# Designing a minibinder against a Roadblock/LAMTOR2 domain-containing protein

Target, a Roadblock/LAMTOR2 domain-containing protein: MAQIDELIKEFSEQVEQILVTSIINLEDGTPMAGFTSDEDLDINIPVAYFSEVARRTLSALEASEMGEFQDMVMSTDQYYVLMRVIPGGSYVHFLAITTKGNWGIAKILMKKYAEKFAEALP

Starting minibinder: RRRRRRRRAYYEFSPPRRLPGGRILYYQYRRVVRDDGDEEESVYAVVHDRRDGRFDRSRRRRFRRRRRRR

All structures and binding outcomes here come from computer prediction, and none is measured by experiment.

Mutant 1. The starting binder receives two substitutions, Arg7 to Ser in a loop and Tyr11 to Ala in its first strand. The resulting interface is predicted to be more stable. Ser7 hydrogen-bonds to target Glu39, where Arg7 had a salt bridge and a backbone hydrogen bond. Ala11 gives up the tyrosine's contacts with target Thr36 and Ile43 but keeps its backbone pairing with Gly34. Elsewhere, binder Arg8 gains a hydrogen bond to target Ser12, and binder Arg34 gains a salt bridge to Glu39. Less bulk may let the paired strands settle together, though neither substitution can be credited alone. This mutant becomes the template, the design on which further substitutions are made and judged.

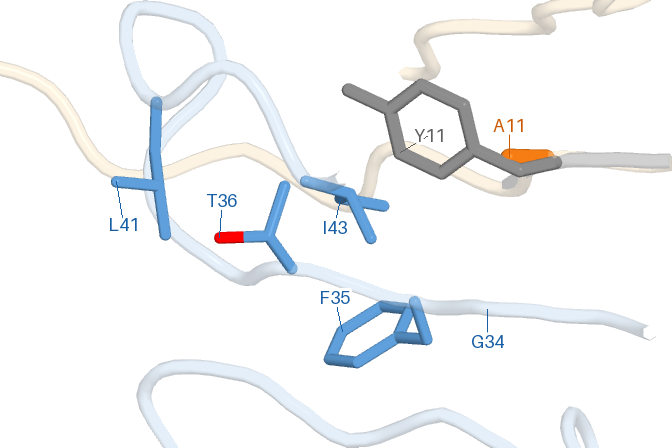
Binder Tyr11 to Ala beside target Gly34, Thr36 and Ile43, with the old side chain gray, the new one orange and target residues blue. The close-ups each come from a single predicted structure, whose polar contacts are dashed; the text follows the consensus of the predictions, so the two can differ.

Mutant 2. Think of Glu12 to Ala, in the binder's first strand, as neutral for predicted binding. The glutamate lies against target Asp5, close to a like charge, whereas alanine hardly reaches it. Relief from repulsion may be offset by lost contact, or both may matter little. The template keeps Glu12.

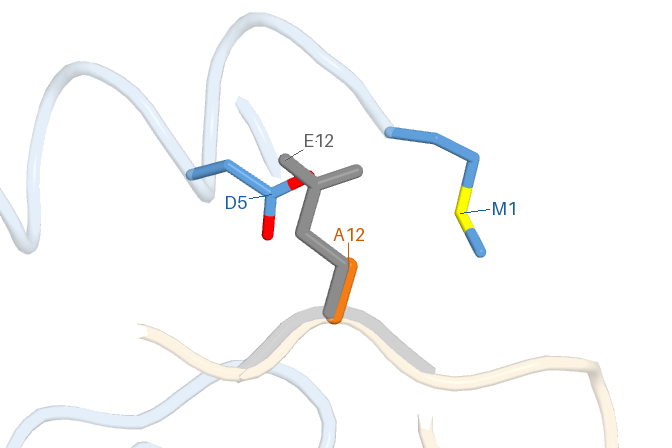
Binder Glu12 to Ala, with target Met1 and Asp5.

Mutant 3. With Ala9 to Leu, on the same strand, predicted affinity is maintained. The backbone hydrogen bond to target Thr36 persists, and leucine adds contact with Thr36 and Glu39. These polar neighbors may offer little reward for a larger hydrophobic group. Ala9 stays.

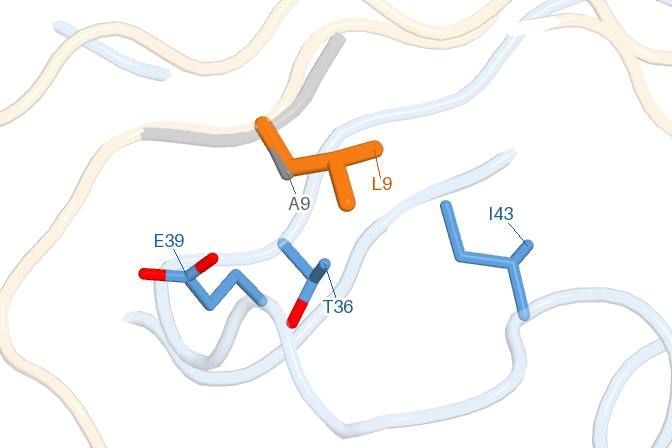
Binder Ala9 to Leu, with target Thr36, Glu39 and Ile43.

Mutant 4. After Glu12 to Asp and, in the binder's fourth strand, Val46 to Met, the modelled interface is less stable. Asp12 still sits near the like charge of target Asp5, and Met46 touches target Asn44 as valine did. However, binder Ala11 loses its close fit against target Gly34, and binder Gln28 loses its hydrogen bond to Asn44. Aspartate and methionine both favor strands less than the residues they replace, so either could disturb the sheet. Neither is kept.

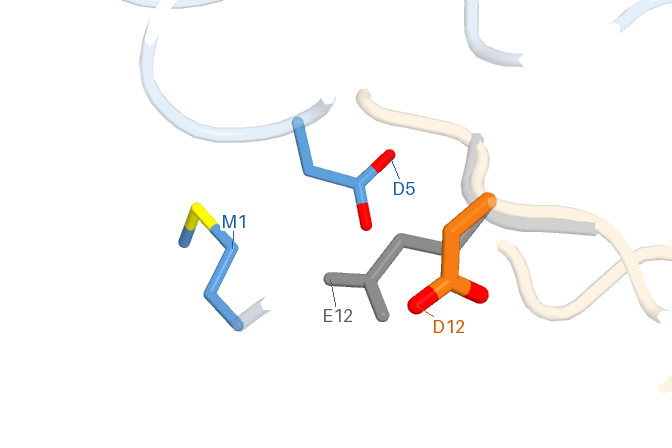
Binder Glu12 to Asp, with target Met1 and Asp5.

Mutant 5. Think of Ser7 to Tyr with Phe55 to Ile, in the binder's fifth strand, as a neutral pair for predicted binding. Tyr7 exchanges the hydrogen bond to target Glu39 for contact along the loop from Ser37 to Glu39, while binder Arg30 and Val32 loosen their hold on Glu39. Ile55 retains the ring's contacts with target Asn44 and Ala48 and adds Ile45. Gains and losses may cancel, and the template is unchanged.

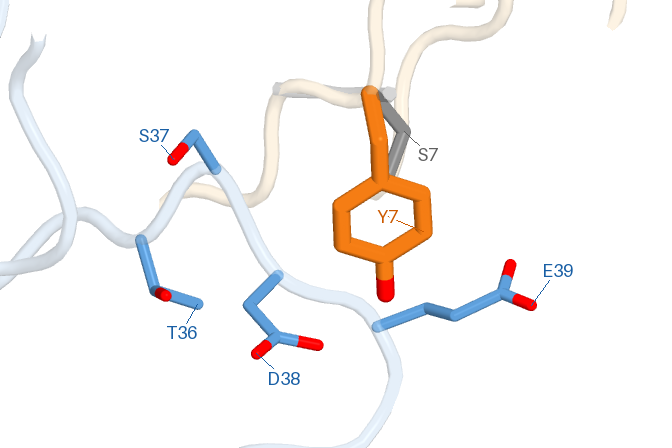
Binder Ser7 to Tyr, along target Thr36 through Glu39.

Mutant 6. With Arg8 to Thr, in the binder's first strand, predicted affinity falls sharply. Arginine lies against target Phe35 and hydrogen-bonds to target Ser12. Threonine still touches Phe35 and picks up Ser37, but the bond to Ser12 is gone, as is the one from binder Gln28 to target Asn44. Since threonine suits strands well, the likelier cause is the loss of arginine's long reach and polar tip. Arg8 stays.

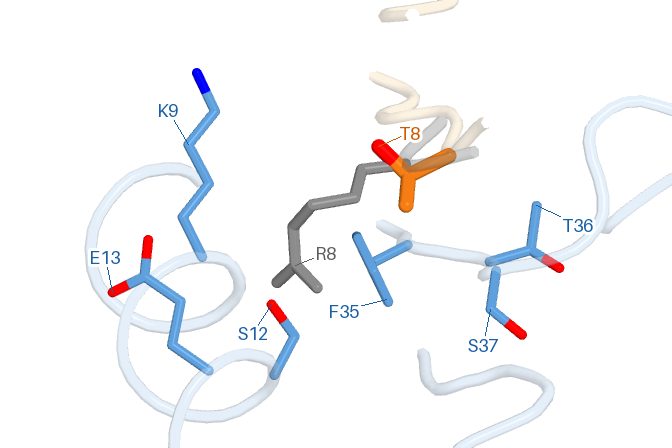
Binder Arg8 to Thr, with target Ser12, Phe35 and Ser37.

Mutant 7. After Arg50 to Lys in a binder loop and Arg57 to Val in the fifth strand, the interface is predicted to be about as stable as before. Lys50 escapes the arginine's close approach to target Arg55 and hydrogen-bonds to the backbone of target Asp28. Val57 forfeits a salt bridge to target Asp42 and only grazes that residue. The bridge appears dispensable, unless the lysine compensates for it. Neither substitution is carried forward.

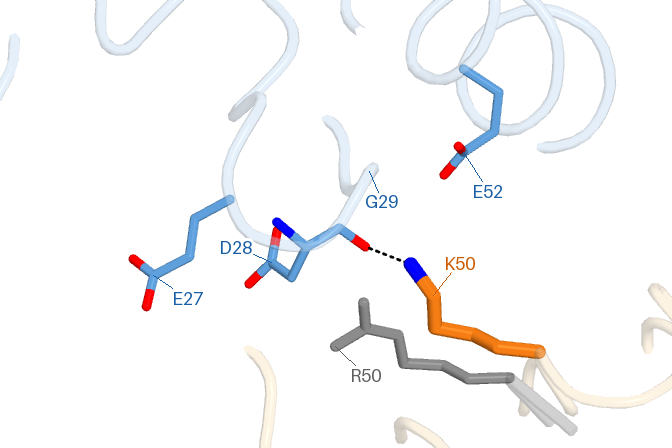
Binder Arg50 to Lys, near target Glu27, Asp28 and Glu52.

Mutant 8. Think of Arg2 to Ile, near the binder's amino terminus, as making no real difference to predicted binding. Neither side chain has a lasting contact with the target, which probably explains why trading a charge for a hydrophobic group matters so little. The template keeps Arg2.

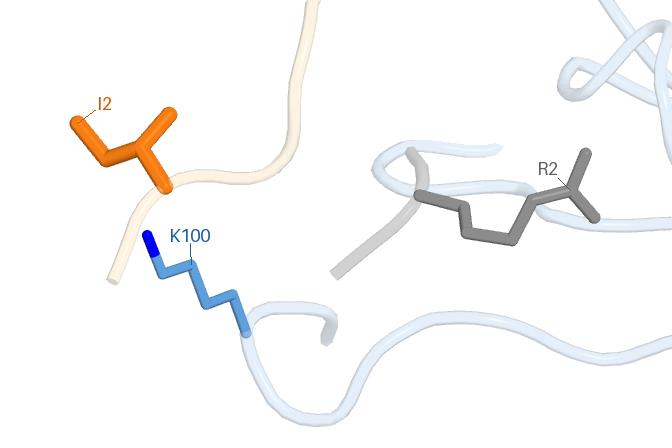
Binder Arg2 to Ile, with target Lys100 and the old binder superimposed on the new pose.

Mutant 9. With the loop substitutions Arg6 to Gln and Arg50 to His, computed affinity holds about level. Binder position 6 has no settled contact in either form. His50 avoids the like-charge encounter with target Arg55 but merely brushes target Asp28 and Glu52. Binder Gln28 loses its bond to target Asn44, as it also does in mutant 7, so that loss alone is unlikely to explain mutants 4 and 6. The template stands.

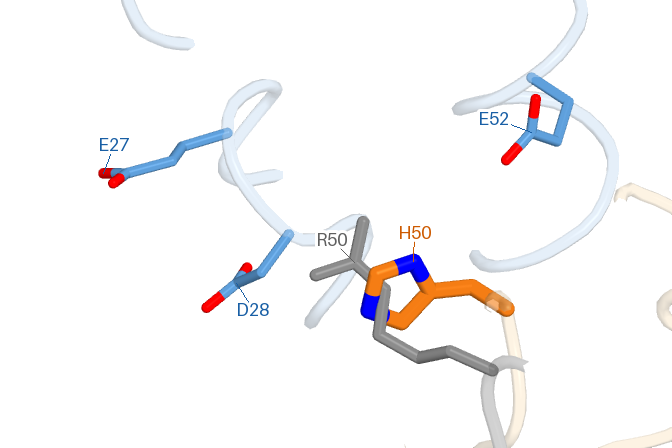
Binder Arg50 to His, near target Glu27, Asp28 and Glu52.

Mutant 10. After Tyr10 to Ala, in the binder's first strand, the predicted interface is far less stable. Tyrosine rests against target Lys9 and Phe35, where a ring can meet both the lysine's hydrocarbon stem and another aromatic group. The mutant has no reliable bound pose, so its contacts cannot be read. This single substitution suggests that the ring anchors the strand. Tyr10 stays.

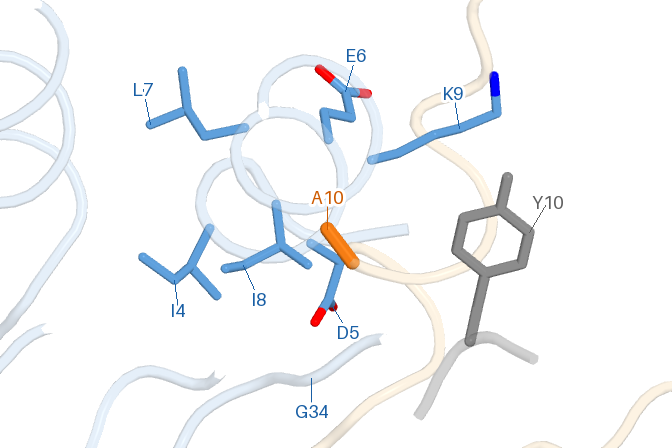
Binder Tyr10 to Ala near target Asp5, Ile8 and Lys9, with the mutant superimposed on the template's pose.

Mutant 11. Think of Ser7 to Gln with Tyr10 to Asp as a major downgrade to predicted binding. Again the binder cannot be placed with confidence. Gln7 replaces a hydrogen-bond partner of target Glu39, and Asp10 puts a short, charged group where the ring met target Lys9 and Phe35. Given mutant 10, losing the ring is probably enough to account for this, and a possible salt bridge to Lys9 offers no rescue. Both substitutions are dropped.

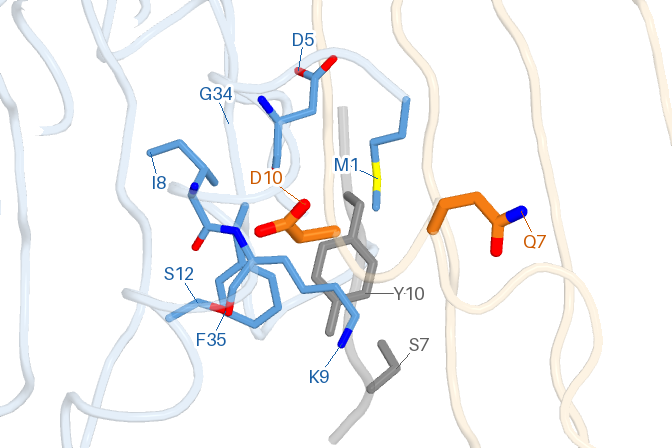
Binder Tyr10 to Asp, from the mutant also carrying Ser7 to Gln, superimposed on the template's pose near target Lys9 and Phe35.

Mutant 12. With Phe13 to Tyr in the binder's first strand and Arg34 to His in its third, predicted affinity is essentially unchanged. Tyr13 preserves the ring's contacts with target Pro31, Met32 and Ala33 and adds a hydrogen bond to Asn44, but binder Tyr26 loses its own bond to Asn44. His34 gives up the salt bridge to target Glu39. The site seems to accept either aromatic ring, with one hydrogen bond simply replacing another. The template is retained.

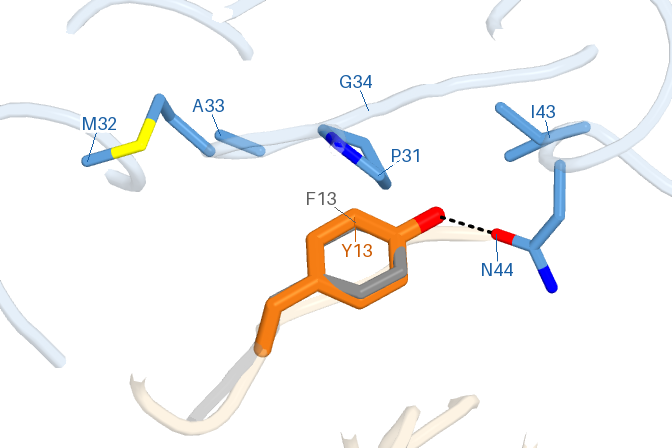
Binder Phe13 to Tyr, with target Pro31, Met32, Ala33 and Asn44.

Mutant 13. After Ala11 to Arg and Phe13 to His, both in the binder's first strand, the modelled interface is much less stable. No trustworthy pose emerges. Arginine brings a long, charged chain to the spot where alanine fits against target Gly34, and histidine offers a smaller, more polar ring to target Pro31, Met32 and Ala33. Either could be responsible, and neither is kept.

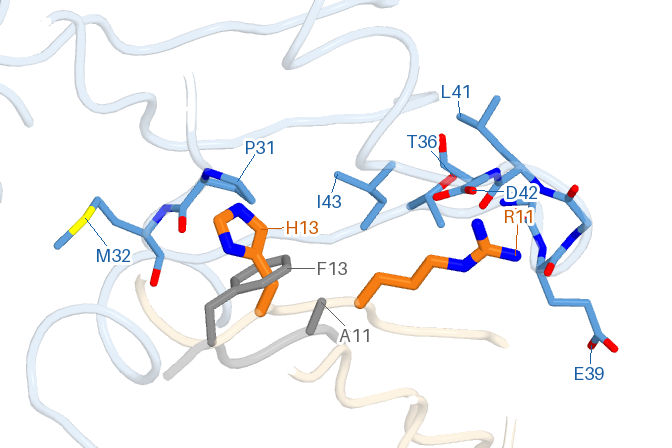
Binder Phe13 to His and Ala11 to Arg, superimposed on the template's pose near target Pro31, Met32, Thr36 and Ile43.

Mutant 14. Think of Phe55 to Val, in the binder's fifth strand, as an upgrade to predicted binding. Valine keeps the contact with target Asn44 and relinquishes Ala48, which binder His48 now touches. Binder Phe13 also reaches target Ile43, although Ser7 loses its bond to target Glu39. A compact, strand-favoring residue may let the sheet sit closer to the target. Isoleucine brings no net gain in mutant 5, but there it is accompanied by a second substitution. This mutant becomes the template.

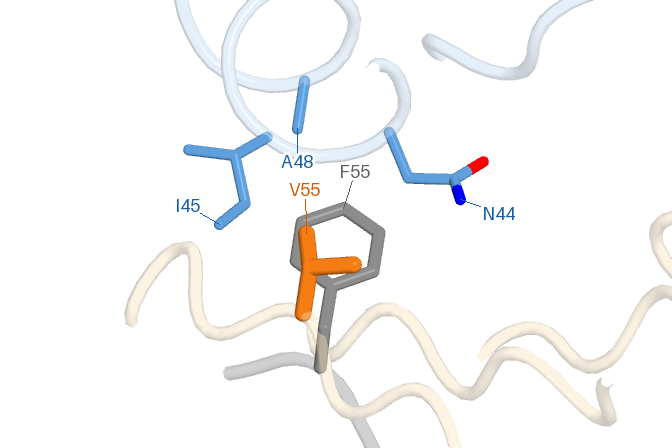
Binder Phe55 to Val, with target Asn44, Ile45 and Ala48.

Mutant 15. With Ala9 to Val, expected affinity is maintained. Like leucine, valine preserves the backbone bond to target Thr36 and adds contact with Thr36 and Glu39. Binder Ser7 regains its bond to Glu39, while Phe13 loses touch with target Ile43. Position 9 seems to contribute mainly through its backbone, and alanine stays.

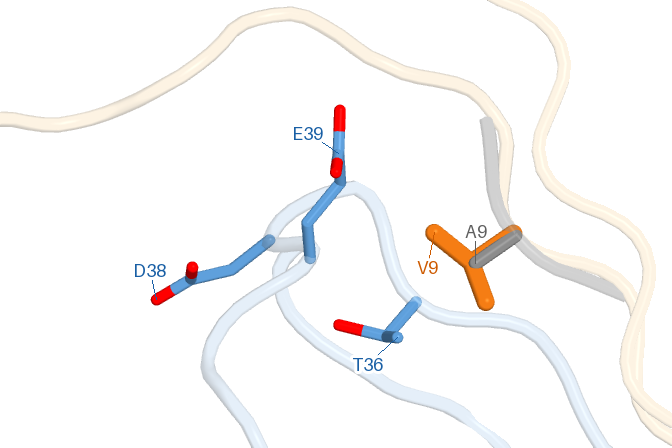
Binder Ala9 to Val, with target Thr36, Asp38 and Glu39.

Mutant 16. After Gly53 to Leu, in the binder's fifth strand, the interface is predicted to be less stable. Glycine only skims target Tyr49, and leucine finds no lasting partner. The losses lie elsewhere, as binder Phe13, Ile24 and His48 part from target Ile43, Asp28 and Ala48, respectively. Glycine may permit a backbone shape that leucine resists, shifting the sheet. Gly53 stays.

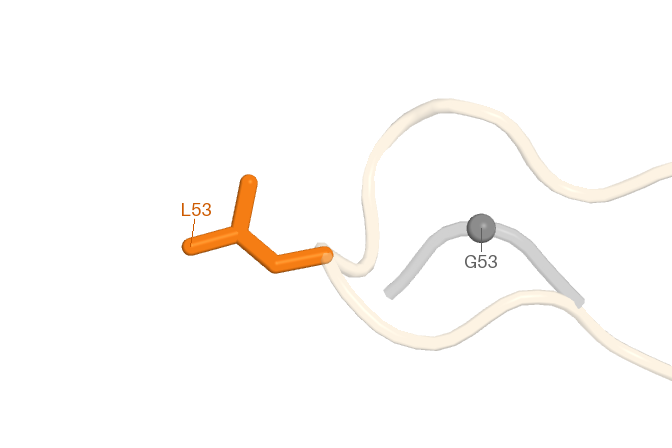
Binder Gly53 to Leu, with the old binder superimposed on the new pose and no target residue near enough to draw.

The best design overall is mutant 14, carrying Arg7 to Ser, Tyr11 to Ala and Phe55 to Val. Its interface is confidently modelled, and it is predicted to bind far better than the starting design.

Final minibinder: RRRRRRSRAYAEFSPPRRLPGGRILYYQYRRVVRDDGDEEESVYAVVHDRRDGRVDRSRRRRFRRRRRRR

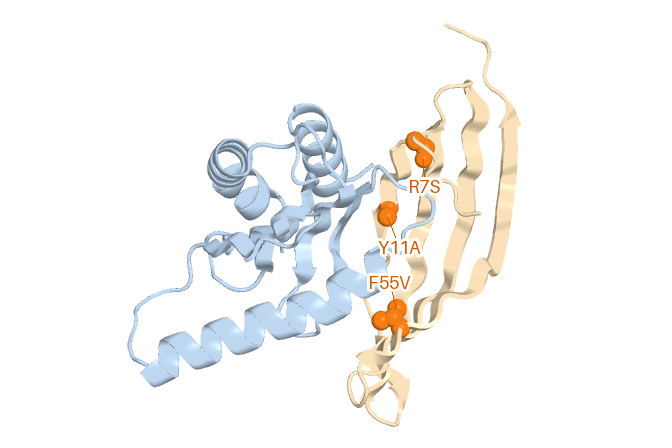
The final complex, with the target pale blue, the binder pale orange and the side chains that differ from the start as orange spheres.

For this target, the predictions favor a binder strand that pairs with target Gly34 and Thr36 through the backbone of positions 11 and 9. Along that strand, they favor a long, hydrogen-bonding arginine at 8 for target Ser12 and Phe35, a tyrosine ring at 10 for Lys9 and Phe35, and phenylalanine or tyrosine at 13 over Pro31 to Ala33. Alanine suits position 11, though the evidence comes only from paired substitutions. Near the target's Asn44 and Ala48, the predictions prefer valine to phenylalanine at binder position 55, with glycine retained at 53.

Extra hydrophobic bulk at binder position 9, removal of the charge at 12 and the changes tried at 2, 6 and 50 bring no predicted gain. The predictions argue most strongly against shortening Arg8, removing the ring of Tyr10 or combining Arg11 with His13, and also against leucine at 53 or Asp12 together with Met46.